User: What is the target, and where is the site?

Expert: It is a ribosomal protein/NADH dehydrogenase domain-containing protein from Cafeteria roenbergensis, possibly just one domain of it. The site spans helices, strands and loops, mixing basic and hydrophobic residues. Nothing here is measured: all structures and binding effects are computed.

User: The target sequence is: MARGKTLFDVVFRMTNYGVESHVTRKCWLKHPGTFLRVTEVQPNPRDGMRGEISGVMRFRGRAAADEAPERIRSALKREWVLLWDSARNEVVVPQELKAMPQDVQDAWEVAYFAPAREASKAPGSEKVATVHTGARAISGTSAAFDERLAAGRAAVEAAADRA

The binder, a nanobody, starts as: QVQLQESGGGLVQAGGSLRLSCAASGSIDDIEMAGWYRQAPGKQREFVAISLGGITDYAGSVKGRFTISRDNAKNTVYLQMNSLEPEDTAVYYCNVDTGDDEYWGQGTQVTVSA

What does p.Gly53Glu/p.Asp97Asn do?

Expert: Computed binding holds steady. In a shifted pose, CDR2's Glu53 gains a salt bridge to target Arg25 and contacts Trp28 and Ser74, while CDR3's residue 97 loses its bridge to target Lys30. The starting design remains the current lead.

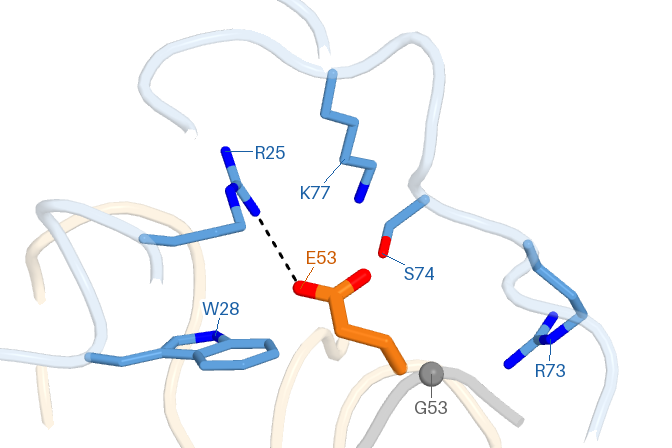
Binder p.Gly53Glu near target Arg25, Trp28 and Ser74, overlaid on the new pose, with the old residue gray, the new orange and the target blue. Dashes in these pictures mark polar contacts in a single prediction; the text counts only contacts that most of the models share.

User: And p.Leu52Gln/p.Gly54Tyr?

Expert: The pair is predicted to weaken binding and is dropped. In CDR2, Leu52 rests against target Trp28, Met57 and Phe59, and Gly54's backbone hydrogen-bonds to target Glu70. Polar glutamine may suit that greasy patch poorly, but the variant has no reliable pose.

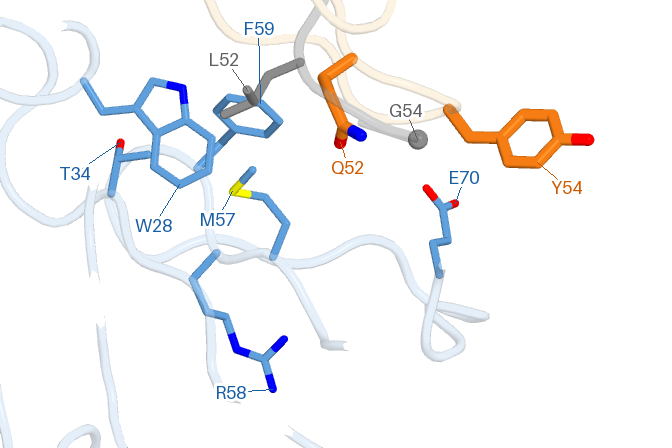
Binder p.Leu52Gln/p.Gly54Tyr with target Trp28, Met57, Phe59 and Glu70.

User: What about p.Asp29Trp/p.Asp97Trp?

Expert: Computed binding goes down, so neither is kept. CDR1's Asp29 has no stable contact to lose, whereas Asp97 pairs with target Lys30. Where the tryptophans sit is uncertain.

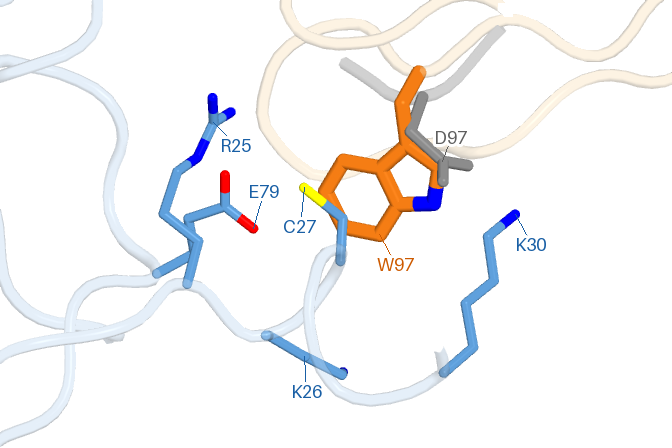
Binder p.Asp97Trp, overlaid on the earlier pose, near target Cys27 and Lys30.

User: How does p.Asp97Leu/p.Asp100Phe fare?

Expert: It is predicted to be harmful and is set aside. CDR3 loses two acids, one pairing with target Lys30, the other grazing target Glu79. Without a dependable pose, the cause stays open.

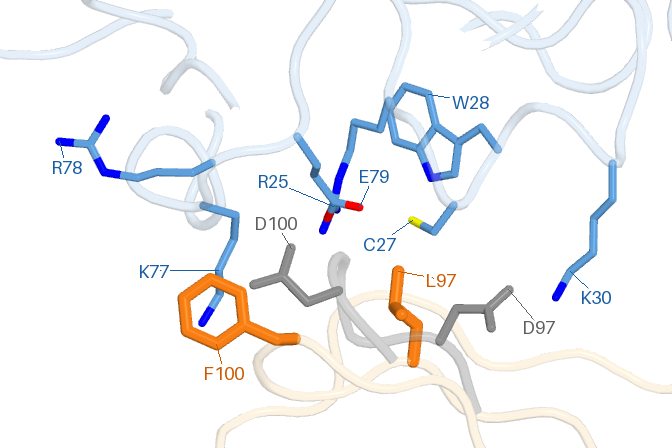
Binder p.Asp97Leu/p.Asp100Phe with target Lys30 and Glu79.

User: And p.Asp97Met/p.Asp100Leu?

Expert: Computed binding falls again, leaving the current lead in place. The same acids become hydrophobic, and this variant cannot be placed reliably either.

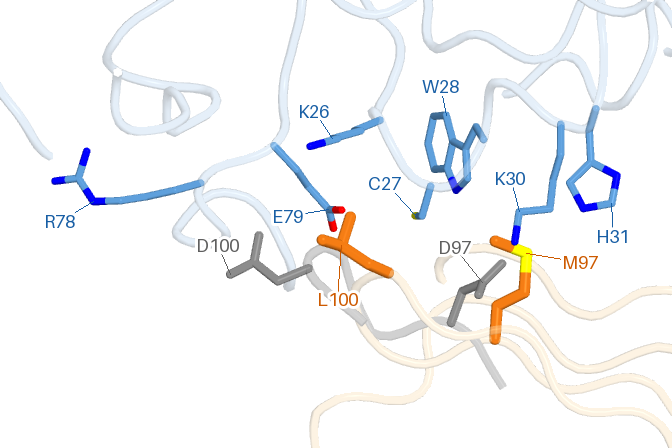
Binder p.Asp97Met/p.Asp100Leu with target Lys30, His31 and Glu79.

User: What happens with p.Asp30Ser?

Expert: It is predicted to be harmless, but is not adopted. CDR1's Asp30 lies against target Lys77; the serine variant's pose is too uncertain to interpret.

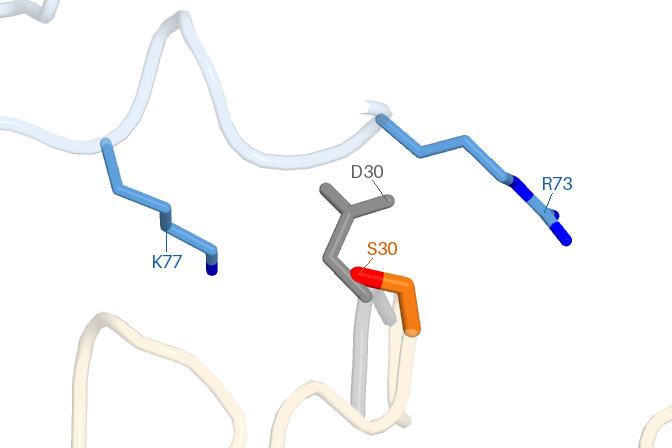
Binder p.Asp30Ser, overlaid on the earlier pose, near target Arg73 and Lys77.

User: And p.Gly53Phe/p.Gly54Tyr?

Expert: Predicted binding is about the same, so the starting design stays. Binder Phe53 reaches target Trp28 and Met57, where glycine offers little, while Tyr54 leans on target Glu70 in place of a backbone hydrogen bond. The added packing brings no evident net gain.

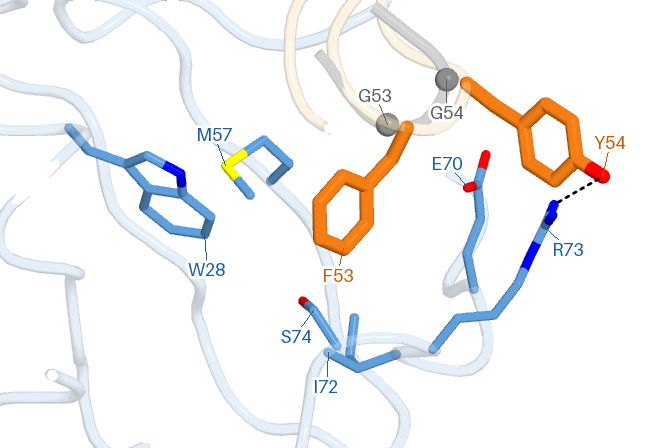
Binder p.Gly53Phe/p.Gly54Tyr with target Trp28, Met57 and Glu70.

User: What about p.Glu32Asp/p.Asp57Phe?

Expert: This step is predicted to strengthen binding greatly and becomes the current lead. CDR2's residue 57 trades a salt bridge with target Arg62 for broad packing against Met57, Arg58, Phe59, Arg62, Ala63 and Ala64, whose nonpolar portions plausibly suit a ring. CDR1's residue 32, previously against target Arg25 and Ser74, now salt-bridges to Arg25 and hydrogen-bonds to Trp28.

The pose shifts too: binder Asp30 pairs with target Lys77, and framework Phe47 makes a backbone hydrogen bond with target Asp161. Neither mutation can take sole credit.

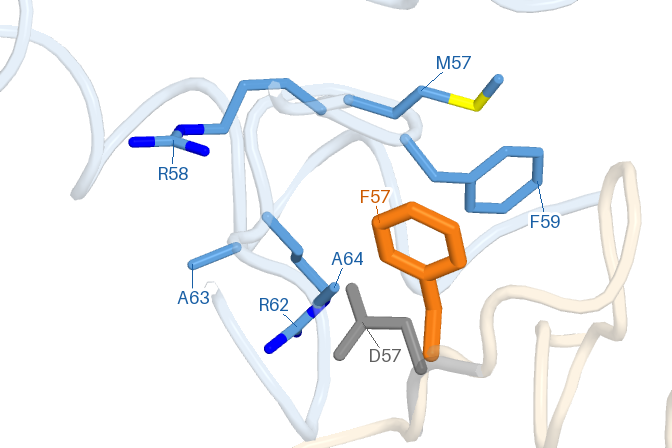
Binder p.Asp57Phe, overlaid on the new pose, with target Met57, Phe59 and Arg62.

User: How does p.Ile55Asn/p.Phe57Asp fare?

Expert: Computed binding goes down sharply, and the pair is discarded. The pose moves, and CDR2's residue 55 leaves target Met57 and Glu70 for Phe59. Binder Asp57 forms salt bridges with target Arg60 and Arg62 but loses most of the ring's packing. Charge pairing seems a poor substitute, although Asn55 may share the blame.

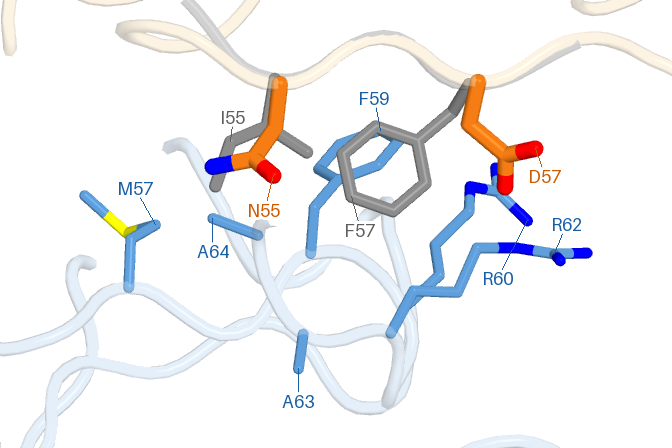
Binder p.Ile55Asn/p.Phe57Asp, overlaid on the new pose, with target Phe59, Arg60 and Arg62.

User: And p.Asp30Ser/p.Gly99Lys?

Expert: This is predicted to weaken binding and is not kept. Binder residue 30 loses its bridge to target Lys77, and Asp32 lets go of target Arg25 and Trp28. CDR3's residue 99 merely brushes the target, at Cys27 before and Lys30 after. New contacts from neighboring CDR3 residues apparently do not compensate.

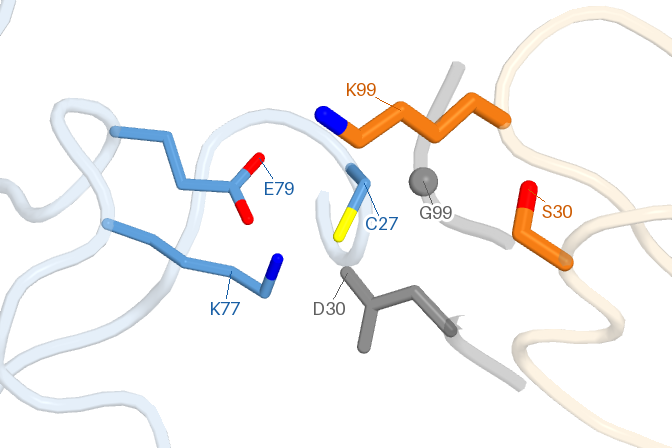
Binder p.Asp30Ser/p.Gly99Lys with target Cys27 and Lys77.

User: What does p.Asp97Glu do?

Expert: Computed binding hardly moves, and the current lead stands. The longer acid keeps the bridge to target Lys30 and adds a hydrogen bond to His31, while binder Asp32 loses its bond to target Trp28.

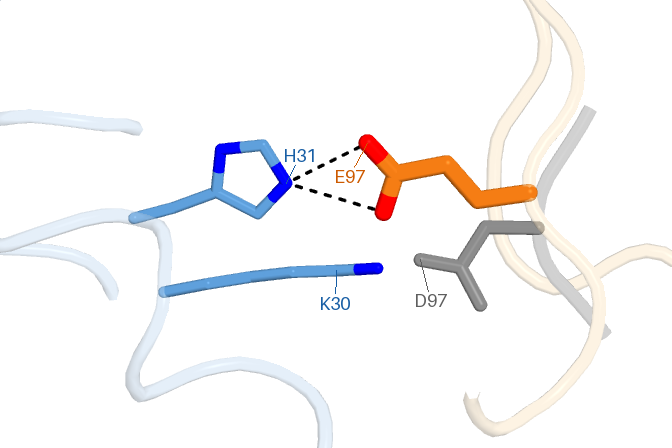
Binder p.Asp97Glu with target Lys30 and His31.

User: And p.Ile55Ser?

Expert: The mutation is predicted to be helpful and joins the current lead. Isoleucine rests against target Met57 and Glu70; serine instead hydrogen-bonds to Glu70 through both side chain and backbone, and binder Gly54's backbone joins in. A small hydroxyl probably suits that carboxylate better than a hydrocarbon does.

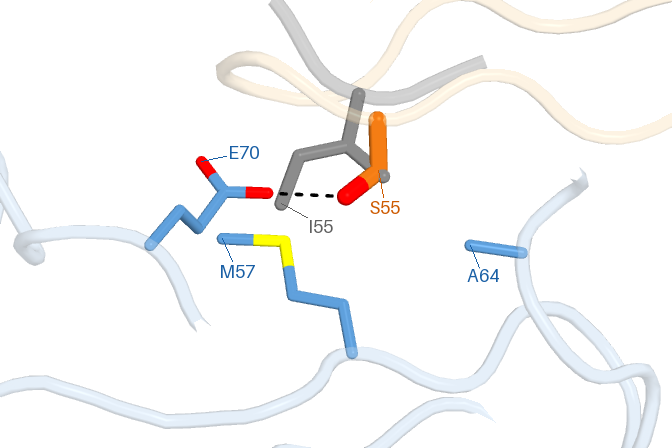
Binder p.Ile55Ser with target Met57 and Glu70.

User: What about p.Leu52Pro?

Expert: Computed binding drops steeply, so leucine stays. Proline still touches target Met57 but loses Trp28, which binder Met33 now contacts. The lost packing may matter, and proline's constrained backbone may also strain CDR2.

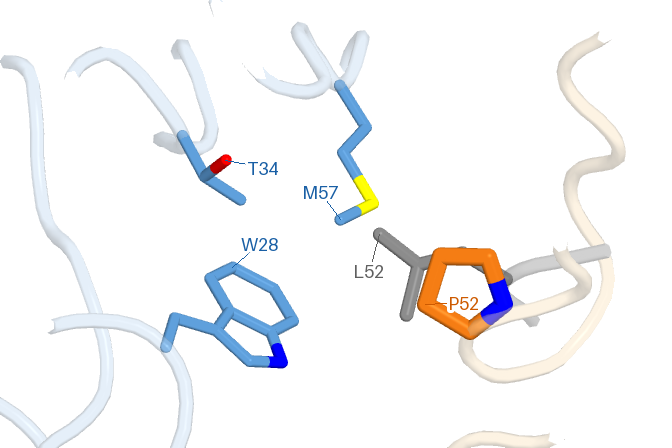
Binder p.Leu52Pro with target Trp28 and Met57.

User: How does p.Gly53Tyr fare?

Expert: It is predicted to be neutral and is not carried forward. Where glycine only grazes target Glu70, tyrosine hydrogen-bonds to Arg25 and Ser74 and lies against Trp28, Met57 and Ile72. Changes elsewhere may offset this: binder Asp32 loses its bond to target Trp28, and binder Asp100 replaces Asp30 as partner to target Lys77.

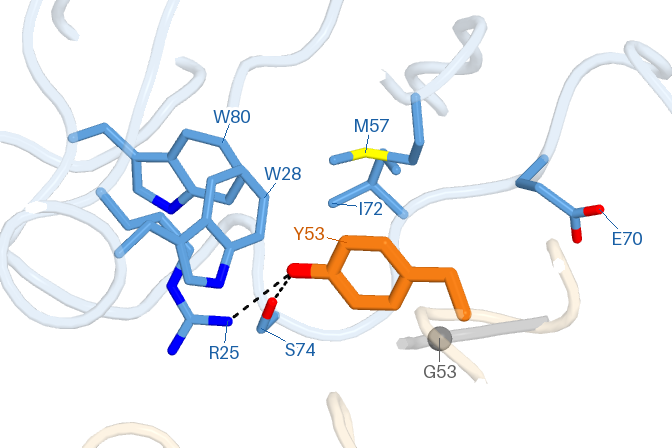
Binder p.Gly53Tyr with target Arg25, Trp28 and Ser74.

User: And p.Asp97Tyr?

Expert: The change is predicted to be harmless, with no gain to keep. Tyrosine exchanges the salt bridge for packing against target Lys30 and His31. That bridge therefore looks dispensable here, which cautions against blaming its loss for the earlier paired setbacks.

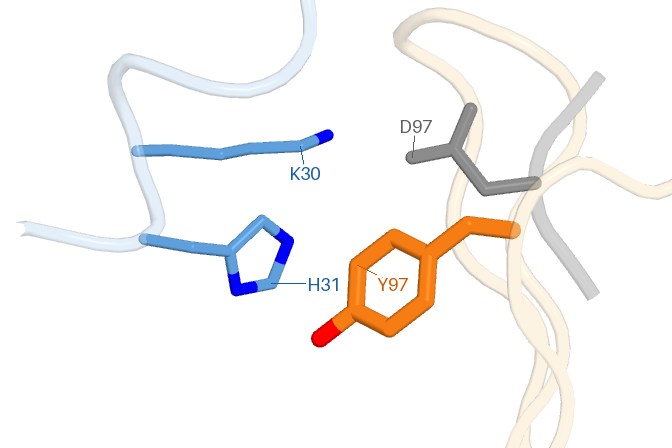
Binder p.Asp97Tyr with target Lys30 and His31.

User: Which design is best overall?

Expert: The one carrying p.Glu32Asp/p.Ile55Ser/p.Asp57Phe, with a confidently modelled interface and far stronger predicted binding than the start: QVQLQESGGGLVQAGGSLRLSCAASGSIDDIDMAGWYRQAPGKQREFVAISLGGSTFYAGSVKGRFTISRDNAKNTVYLQMNSLEPEDTAVYYCNVDTGDDEYWGQGTQVTVSA

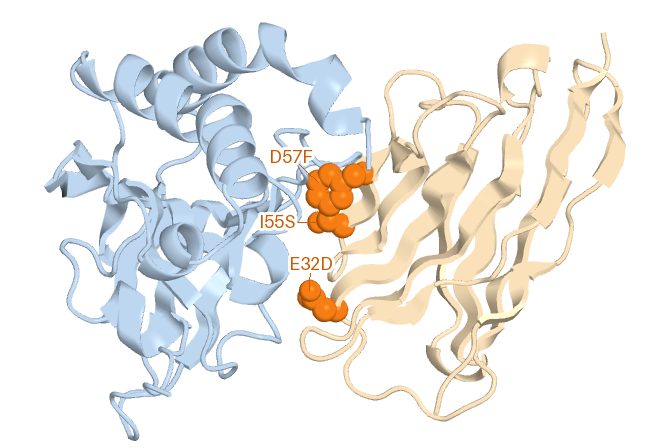
The final complex, with the target pale blue, the binder pale orange and the mutated side chains as orange spheres.

User: What does this target want from a binder?

Expert: The predictions favor an interface centered on CDR2: leucine at 52 against target Trp28 and Met57, a small hydrogen-bond donor at 55 for target Glu70, and an aromatic ring at 57 against target Met57, Phe59 and Arg62. That ring's benefit is seen together with binder Asp32, which pairs with target Arg25, while binder Asp30 meets target Lys77.

Binder position 97 tolerates glutamate or tyrosine beside target Lys30, and 53 accepts bulk without predicted gain. The predictions argue against proline at 52 and, less certainly because the mutations come in pairs, against glutamine at 52, aspartate at 57, or making both 97 and 100 hydrophobic.